# Reading mutations in a minibinder for an S4 domain protein

The surface this binder covers is mostly loop, with a little strand and helix. It presents a cluster of arginines, a stretch of prolines and aliphatic side chains, and an acidic tail. It belongs to the target, an RNA-binding S4 domain-containing protein from Acetobacteraceae.

Target sequence: MSDYQRLDQWLYYARVAKTRSLCAAIVSKGRIRINRQVTDKPHAKLRVGDVLTLPLRPQEPIRVWRIAELGCRRGPAAEASQLYEIIQEE

The binder is a helical protein of 89 residues that meets this surface chiefly through helix 3.

Starting design: NSVKIYKRNLRILARLADKYAKKKGLSLKELRKADKILKKAAKKVLKSQKKVAAEGGLSKELKDLYEKVENKLLSAQAILAEYKIAAQQ

Co-folded model of the target and the binder:
């Protein structure tokens, strides 16, 4: 059993965007951070316990999530929300 | 003219984003102030962008410049968010 998951795949399971391709495109813009290190690689390895910083839109709060689980499918929103813990303070 | 104002606002926002992405040792209060400064500068950019767009002057060159500055802004905001979390530990 793998202890990591591709960043773009995990984002898709977490419902960050509607399609895997959109998730990969978001990663490729080079502004997502894993454990305070920026990446532009959709295949970057994501592990449980990693901290993900998601600066998606300028006028929205920055999401800072701890990875709670690796995904196995794109399920409903309630299932997707279980994949991460929100640690960003307002 | 509106294009000159827009370009000036973009330059200011890019400079502020670069500055705060590099600043270290800021207190939580200073980090929140930095966040407000960036948001205010971003609002000026968006307001001037709308004026240029309404006059039909939003060229591909200007759209590409905005995307570059937007990336700088989002990167700086990500760094500030991480620093704010660390400052609360």
């Amino acid at each position: 059993m793998s202890d990591y998951q591709r960043l773009d795949q995990w984002l898709y399971y977490a419902r960050v965007a509607k399609t895997r391709s959109l998730c990969a495109a978001i990663v490729s813009k080079g502004r997502i951070r894993i454990n305070r290190q920026v990446t532009d690689k959709p295949h970057a390895k994501l592990r449980v316990g990693d901290v993900l910083t998601l600066p998606l839109r300028p006028q929205e709060p920055i999401r800072v999530w701890r990875i709670a689980e690796l995904g196995c499918r794109r399920g409903p929103a309630a299932e997707a929300s279980q994949l991460y813990e929100i640690i960003q303070e307002e | 003219n509106s294009v000159k104002i827009y370009k000036r606002n973009l330059r200011i926002l890019a400079r502020l984003a670069d500055k705060y992405a590099k600043k270290k040792g800021l207190s939580l209060k200073e980090l929140r102030k930095a966040d407000k400064i960036l948001k205010k500068a971003a609002k000026k950019v968006l307001k001037s962008q709308k004026k240029v767009a309404a006059e039909g002057g939003l060229s591909k060159e200007l759209k590409d410049l905005y995307e570059k500055v937007e990336n700088k802004l989002l990167s700086a905001q990500a760094i500030l968010a991480e620093y704010k979390i660390a400052a609360q530990q």

All structures and outcomes here come from computation, not from experiment. Each candidate is made from the best design so far, called the reference, and compared with it. Mutated residues always belong to the binder.

## Candidate 1: R32→Y

R32, in helix 2, only grazes the target's last residue, E90. What happens when an aromatic tyrosine takes its place?

Result: Predicted affinity is about the same, and the starting design remains the reference. Y32 also just brushes E90, while binder Q88 loses contact with target E89. Neither side chain at position 32 seems to engage the tail enough to matter.

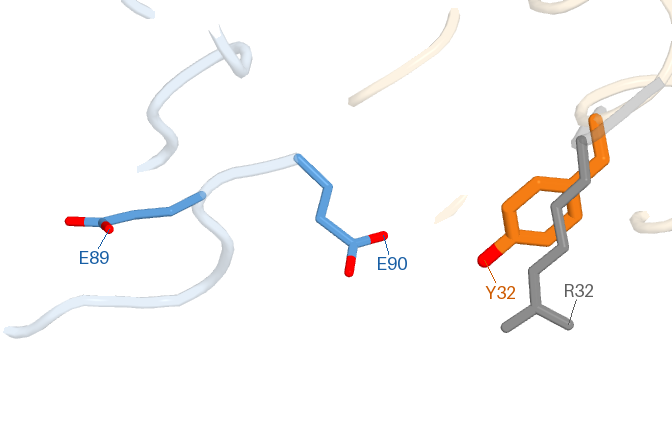
R32→Y beside target E89 and E90, with the old side chain in gray, the new one in orange and target residues in blue. In every panel, a dashed line is a polar contact in that particular model; only those that persist from model to model count as bonds in the text.

## Candidate 2: L74→I and S75→P

In helix 3, L74 lies against target R31 and the loop from P55 to P58, while S75 hardly reaches R31. How do isoleucine and proline fare here?

Result: The candidate is predicted to bind worse and is set aside. I74 keeps R31, P55 and P58 but loses L56 and R57, and P75 has no lasting target contact. Poorer packing could be responsible, as could proline's tendency to disrupt a helix; the pair cannot separate these effects.

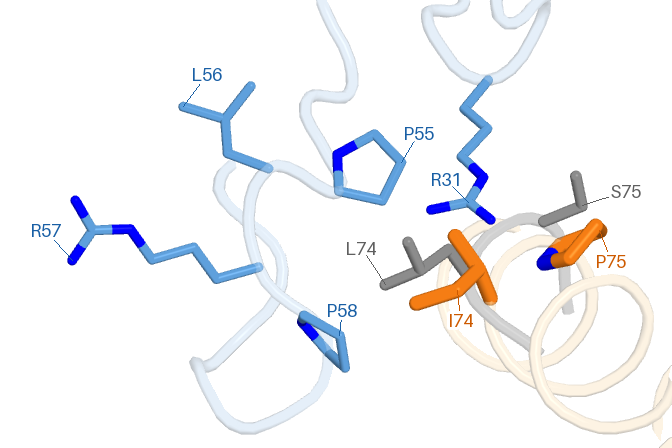
L74→I and S75→P with target R31 and P55 through P58.

## Candidate 3: I79→M

I79, in helix 3, makes only glancing contact with target R33. Does a longer, more flexible methionine change anything?

Result: Predicted affinity falls, so isoleucine stays. M79 is just as marginal against R33, and binder Q88 leaves target E89. That loss also occurs in candidate 1 at no cost, so the contacts do not explain the outcome.

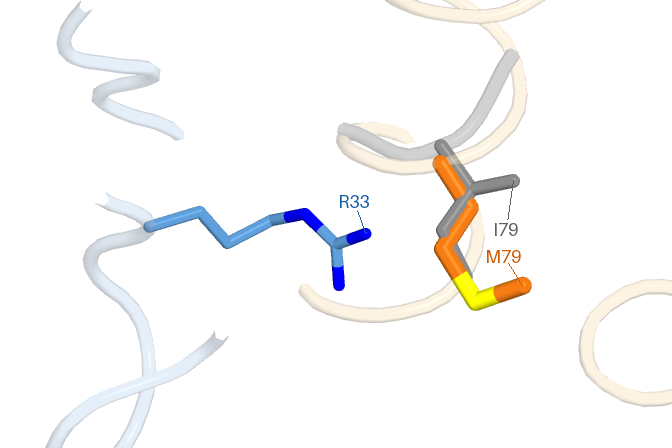
I79→M next to target R33.

## Candidate 4: R32→M

R32 carries a positive charge at the fringe of target E90. What if it becomes an uncharged methionine?

Result: The candidate is expected to bind about as well, and the reference is unchanged. M32 makes no stable target contact, and binder Q88 again parts from target E89. The arginine's charge appears to contribute little here.

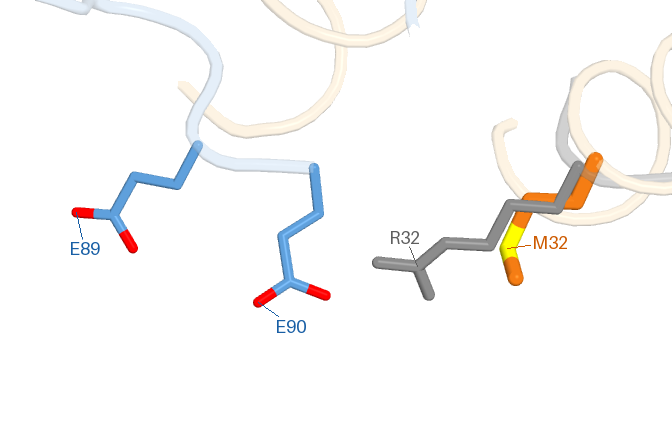
R32→M near target E89 and E90.

## Candidate 5: Q77→R

Q77, in helix 3, rests on target I62. How does a longer, positively charged arginine compare?

Result: This candidate is predicted to bind better and becomes the reference. R77 keeps the I62 contact and hydrogen bonds to the target backbone at P58 and E60. Arginine's reach and its ability to donate hydrogen bonds probably suit the loop's exposed carbonyls. That apparently outweighs binder L74 losing target L56 and binder Q88 losing target E89.

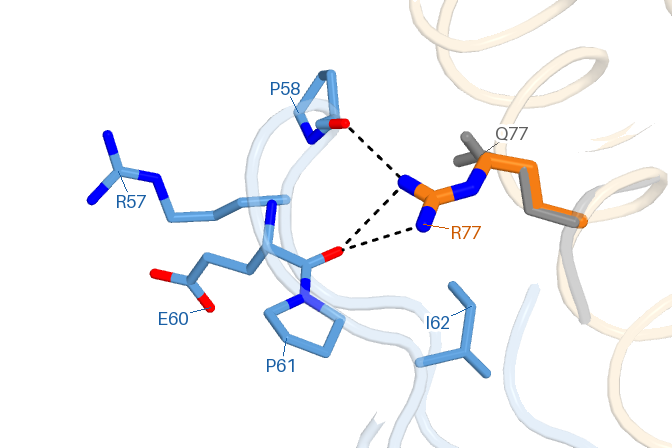
Q77→R with target P58, E60 and I62.

## Candidate 6: A42→M

A42, in helix 2, scarcely reaches target Q59. What follows when its methyl group is extended to a methionine side chain?

Result: Predicted affinity rises, and M42 joins R77 in the reference. M42 settles against target P58, although a salt bridge between binder E70 and target R31 is lost. The longer nonpolar side chain likely lets helix 2 help cover the proline ring.

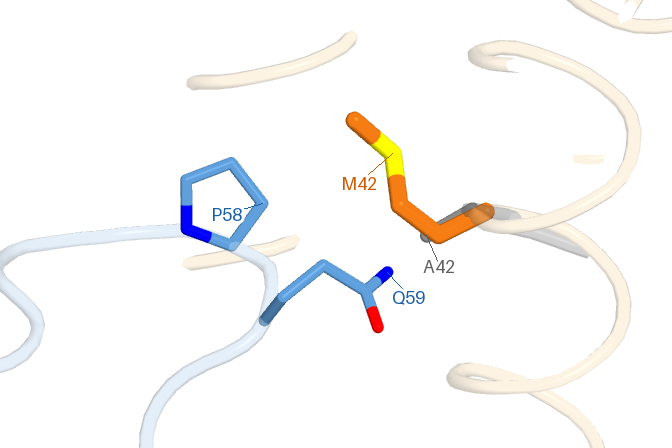
A42→M beside target P58 and Q59.

## Candidate 7: A78→D

A78, in helix 3, sits against target P55. What does a negatively charged aspartate do in this spot?

Result: The candidate is far less likely to bind, by the model, and alanine is retained. No reliable bound arrangement emerges, so there are no new contacts to read. A plausible cause is that aspartate forces extra bulk and a charge against a nonpolar ring, where it would have to give up its surrounding water.

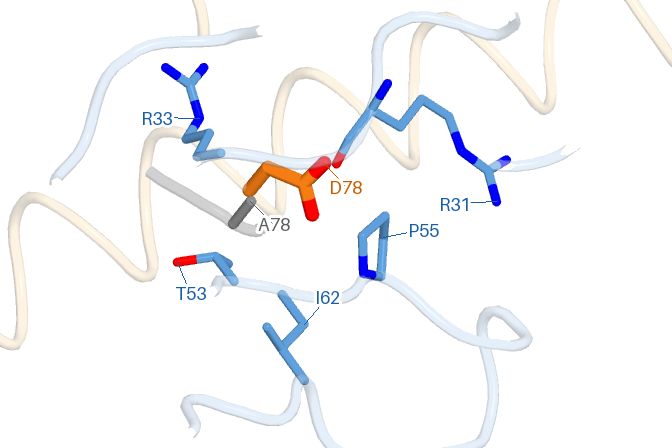
A78→D with target P55 and nearby R31, R33, T53 and I62.

## Candidate 8: L74→F and Q88→M

L74 now contacts target R31, P55, R57 and P58. Binder Q88, at the end of helix 3, brushes the target's own Q88. What comes of placing phenylalanine and methionine at these sites?

Result: Predicted affinity falls sharply, and neither mutation is kept. F74 adds target L56 and M88 lies on target E89. Binder E70 trades target P58 for a salt bridge with R31, and binder N71 loses its hydrogen bond to the backbone of target K29. The bulky ring may displace its neighbours, but the blame cannot be assigned to one mutation.

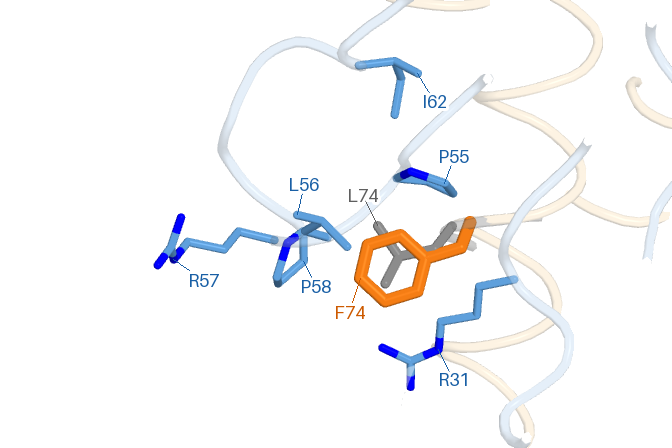
L74→F among target R31, P55 through P58, and I62.

## Candidate 9: L73→Y and K84→R

In the reference, L73 only skims target P58, while K84, further along helix 3, forms a salt bridge with target E90. How do tyrosine and arginine compare?

Result: The candidate is expected to be a stronger binder, and both mutations enter the reference. Y73 lies against P58 and hydrogen bonds to its backbone. R84 rests on target E89 and forms a salt bridge with it. Binder R32 gains a hydrogen bond to the E90 backbone, while binder L74 loses target R57. The benefit could come from the loop, the tail or both.

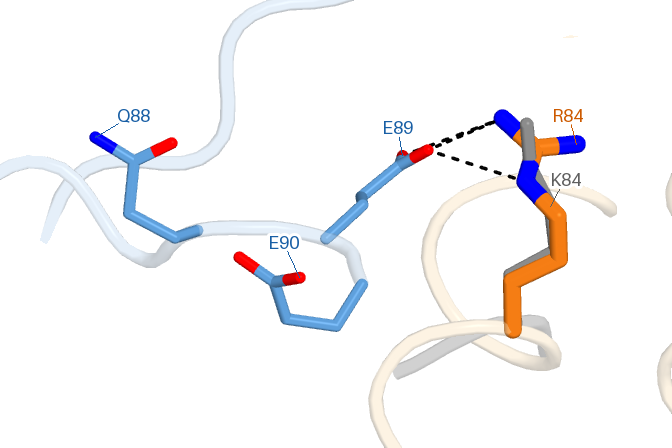
K84→R with target Q88, E89 and E90.

## Candidate 10: A81→K and I85→L

On helix 3, A81 touches target I62, and I85 meets target V64, I87 and E89. What is the effect of lysine and leucine here?

Result: Predicted affinity holds roughly level, so the reference stands. L85 keeps the same partners. K81 lies along I62, V64 and E89, with a hydrogen bond to the I62 backbone and a salt bridge to E89. These gains may be offset as binder R32 and R77 lose their bonds to the backbone of target E90 and P58, respectively.

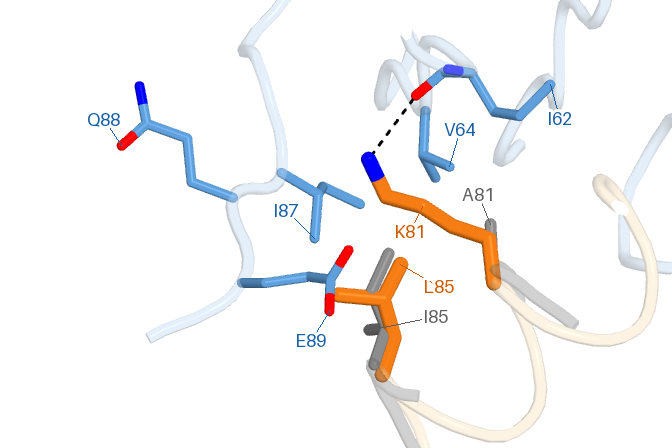
A81→K and I85→L with target I62, V64, I87 and E89.

## Candidate 11: R77→L

R77 hydrogen bonds to the backbone of target P58 and E60 and leans on I62. How does a nonpolar leucine serve instead?

Result: The candidate is predicted to bind worse, and arginine stays. L77 still touches I62, but its side chain cannot hydrogen bond, and binder Y73 also loses its bond to P58. Together with candidate 5, this suggests that reaching the loop backbone is what makes arginine useful.

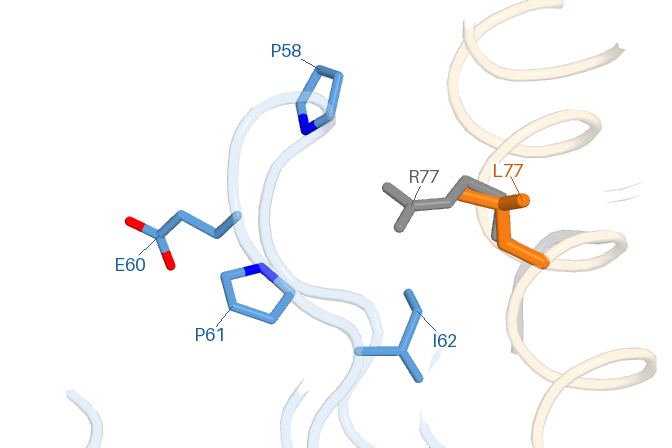
R77→L beside target P58, E60, P61 and I62.

## Candidate 12: R32→K

R32 now hydrogen bonds to the backbone of target E90. Does it matter if lysine carries the positive charge?

Result: Expected binding is essentially unchanged, and R32 remains. K32 makes only faint contact with E90, so this hydrogen bond to the very end of the target is probably worth little.

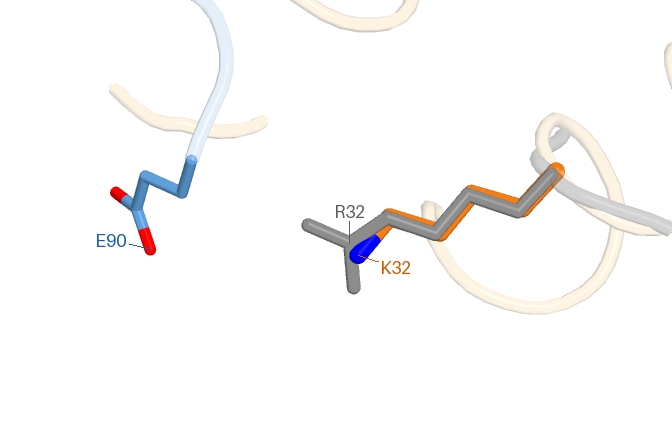
R32→K next to target E90.

## Candidate 13: N71→D

N71, in helix 3, hydrogen bonds to target R31 and the backbone of target K29. What happens with aspartate, similar in shape but negatively charged?

Result: The candidate is about as likely to bind, by the model, and is not adopted. D71 and binder E70 form salt bridges with R31, but the K29 bond disappears, as do the bonds from binder Y73 and R77 to target P58. The gains and losses may simply cancel.

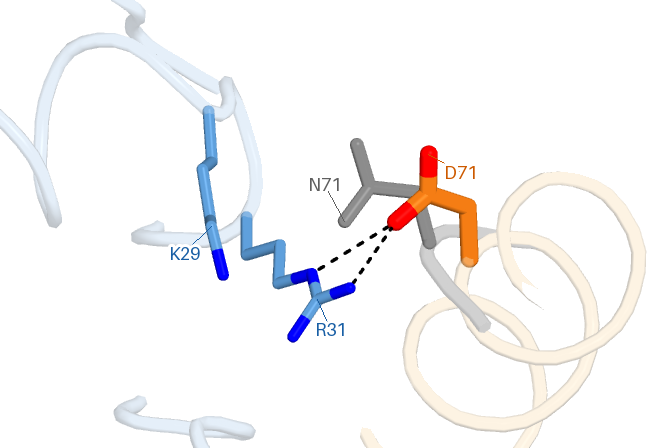
N71→D with target K29 and R31.

## Candidate 14: A81→E and E82→S

A81 touches target I62. Its neighbour E82 lies against target R33, R36 and T53, with a salt bridge to R33 and a hydrogen bond to T53. What if position 81 takes glutamate and position 82 serine?

Result: This is expected to be a much weaker binder, and both mutations are dropped. E81 still touches I62, while S82 keeps only R36. Losing the salt bridge and hydrogen bond is a likely cause, though an acid beside nonpolar I62 may also contribute.

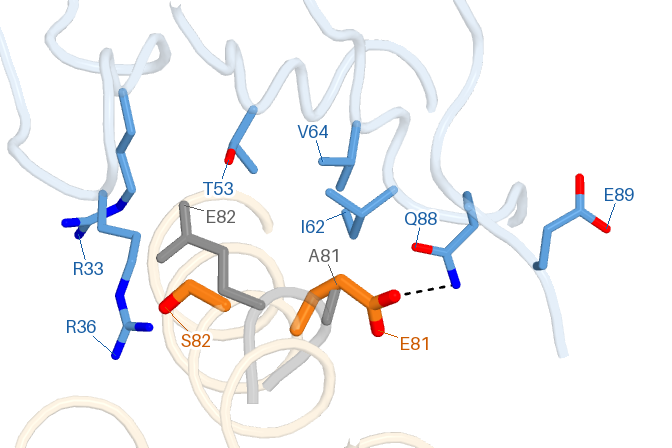
A81→E and E82→S with target R33, R36, T53 and I62.

## Candidate 15: Y73→F

Y73 covers target P58 and hydrogen bonds to its backbone. What does removing the hydroxyl group do?

Result: Predicted affinity hardly moves, and tyrosine stays. F73 still covers P58 without the hydrogen bond, and binder R77 loses its own bond to that residue. Whatever position 73 contributes probably comes mainly from the ring.

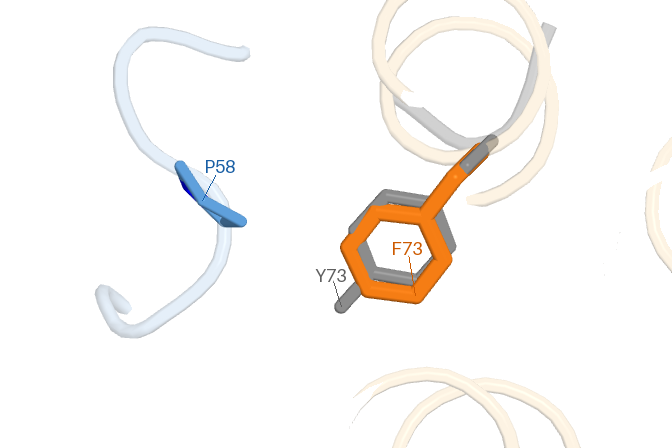
Y73→F against target P58.

## Candidate 16: L74→G

In the current reference, L74 rests on target R31 and P55. How does the design respond to having no side chain here?

Result: It is predicted to bind worse, so leucine is kept. G74 hardly meets either residue, although binder E70 gains a hydrogen bond and a salt bridge with R31. Glycine likely leaves a gap in the packing and may also loosen the helix.

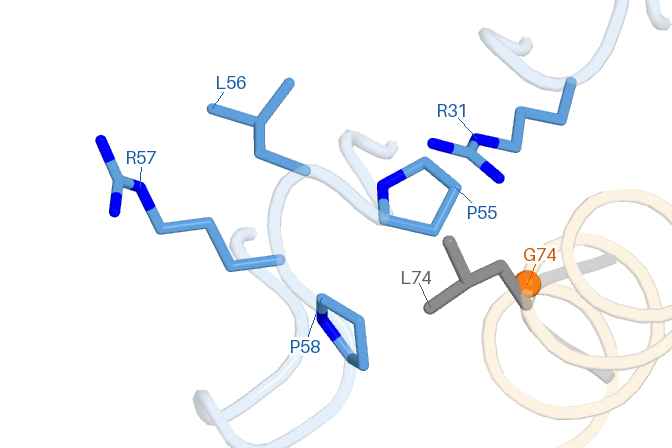
L74→G with target R31 and P55 through P58.

## Candidate 17: R84→H

R84 lies against target E89 and pairs with its charge. What changes with histidine?

Result: Predicted affinity falls, and the reference keeps arginine. H84 loses E89 and only grazes target Q88, while binder R32, R77 and Q88 lose hydrogen bonds to the target backbone. Shorter and mostly uncharged, histidine seems a poor partner for the acidic tail.

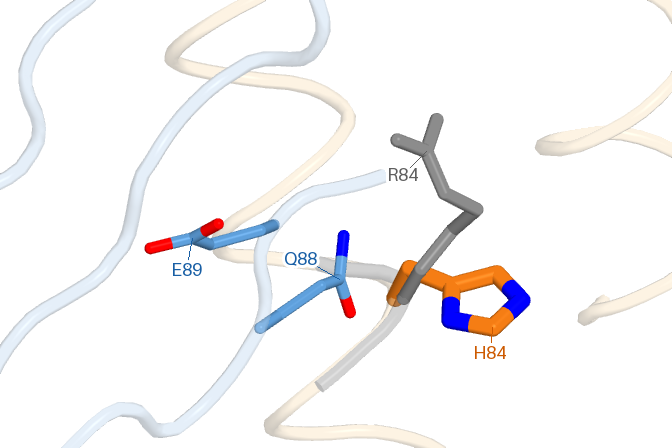
R84→H near target Q88 and E89.

## Candidate 18: R32→S and A81→I

R32 bonds to the backbone of target E90, and A81 sits on target I62. How does a small serine at the first site combine with a branched isoleucine at the second?

Result: The candidate is less likely to bind, by the model, and is set aside. S32 has no persistent target contact, I81 gains no partner beyond I62, and binder Y73 and R77 lose their hydrogen bonds to the target loop. Since other replacements of R32 are tolerated, crowding by I81 is a reasonable suspect, but it is not tested alone.

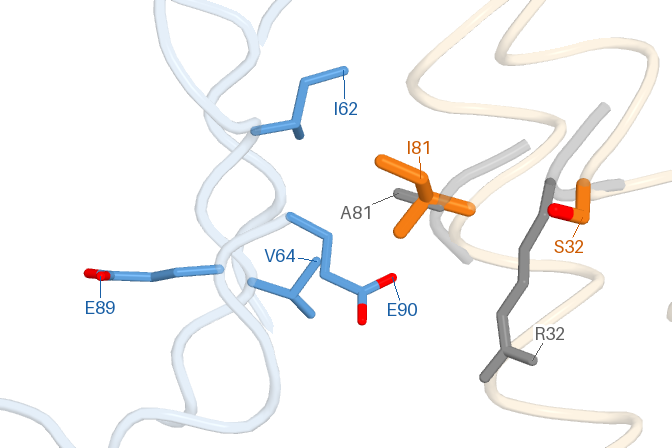
R32→S and A81→I with target I62, V64, E89 and E90.

## The final design and what the target wants

The best design of the series is candidate 9, which carries A42→M, L73→Y, Q77→R and K84→R. It is predicted to bind far better than the start, and its interface is modelled with confidence.

Final sequence: NSVKIYKRNLRILARLADKYAKKKGLSLKELRKADKILKKAMKKVLKSQKKVAAEGGLSKELKDLYEKVENKYLSARAILAEYRIAAQQ

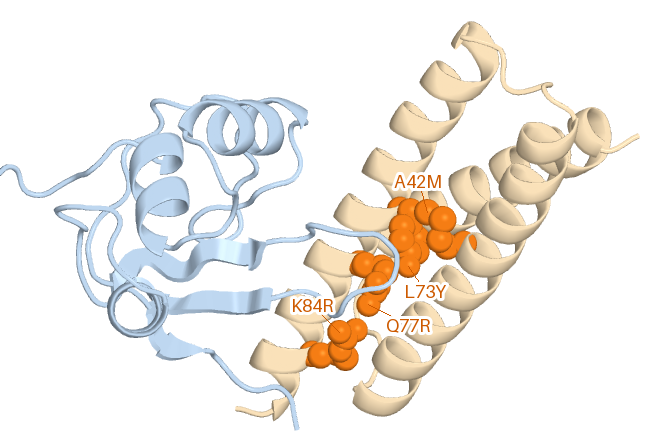
The whole final complex, with the target in pale blue, the binder in pale orange and the side chains that differ from the start as orange spheres.

Along the target loop from P55 to I62, the predictions favor nonpolar cover combined with hydrogen bonds to the backbone. On the binder, that means arginine at 77, methionine at 42, leucine at 74 and a small alanine at 78. An aromatic ring fits at 73, although its benefit is seen only together with K84→R.

On either side, the predictions favor complementary polar groups. Binder position 71 accepts asparagine or aspartate facing target R31, glutamate at 82 meets target R33 and T53, and arginine at 84 reaches target E89. An aliphatic side chain at binder position 85 covers target V64 and I87, while position 32 tolerates varied side chains.

The predictions disfavor aspartate at 78, glycine at 74, leucine at 77, histidine at 84 and, for unclear reasons, methionine at 79. Paired mutations add less certain warnings against proline within helix 3, isoleucine or phenylalanine at 74, glutamate or isoleucine at 81, serine at 82 and methionine at 88. New contacts at a mutated site do not guarantee higher predicted affinity, so each side chain is best judged together with what happens to its neighbours.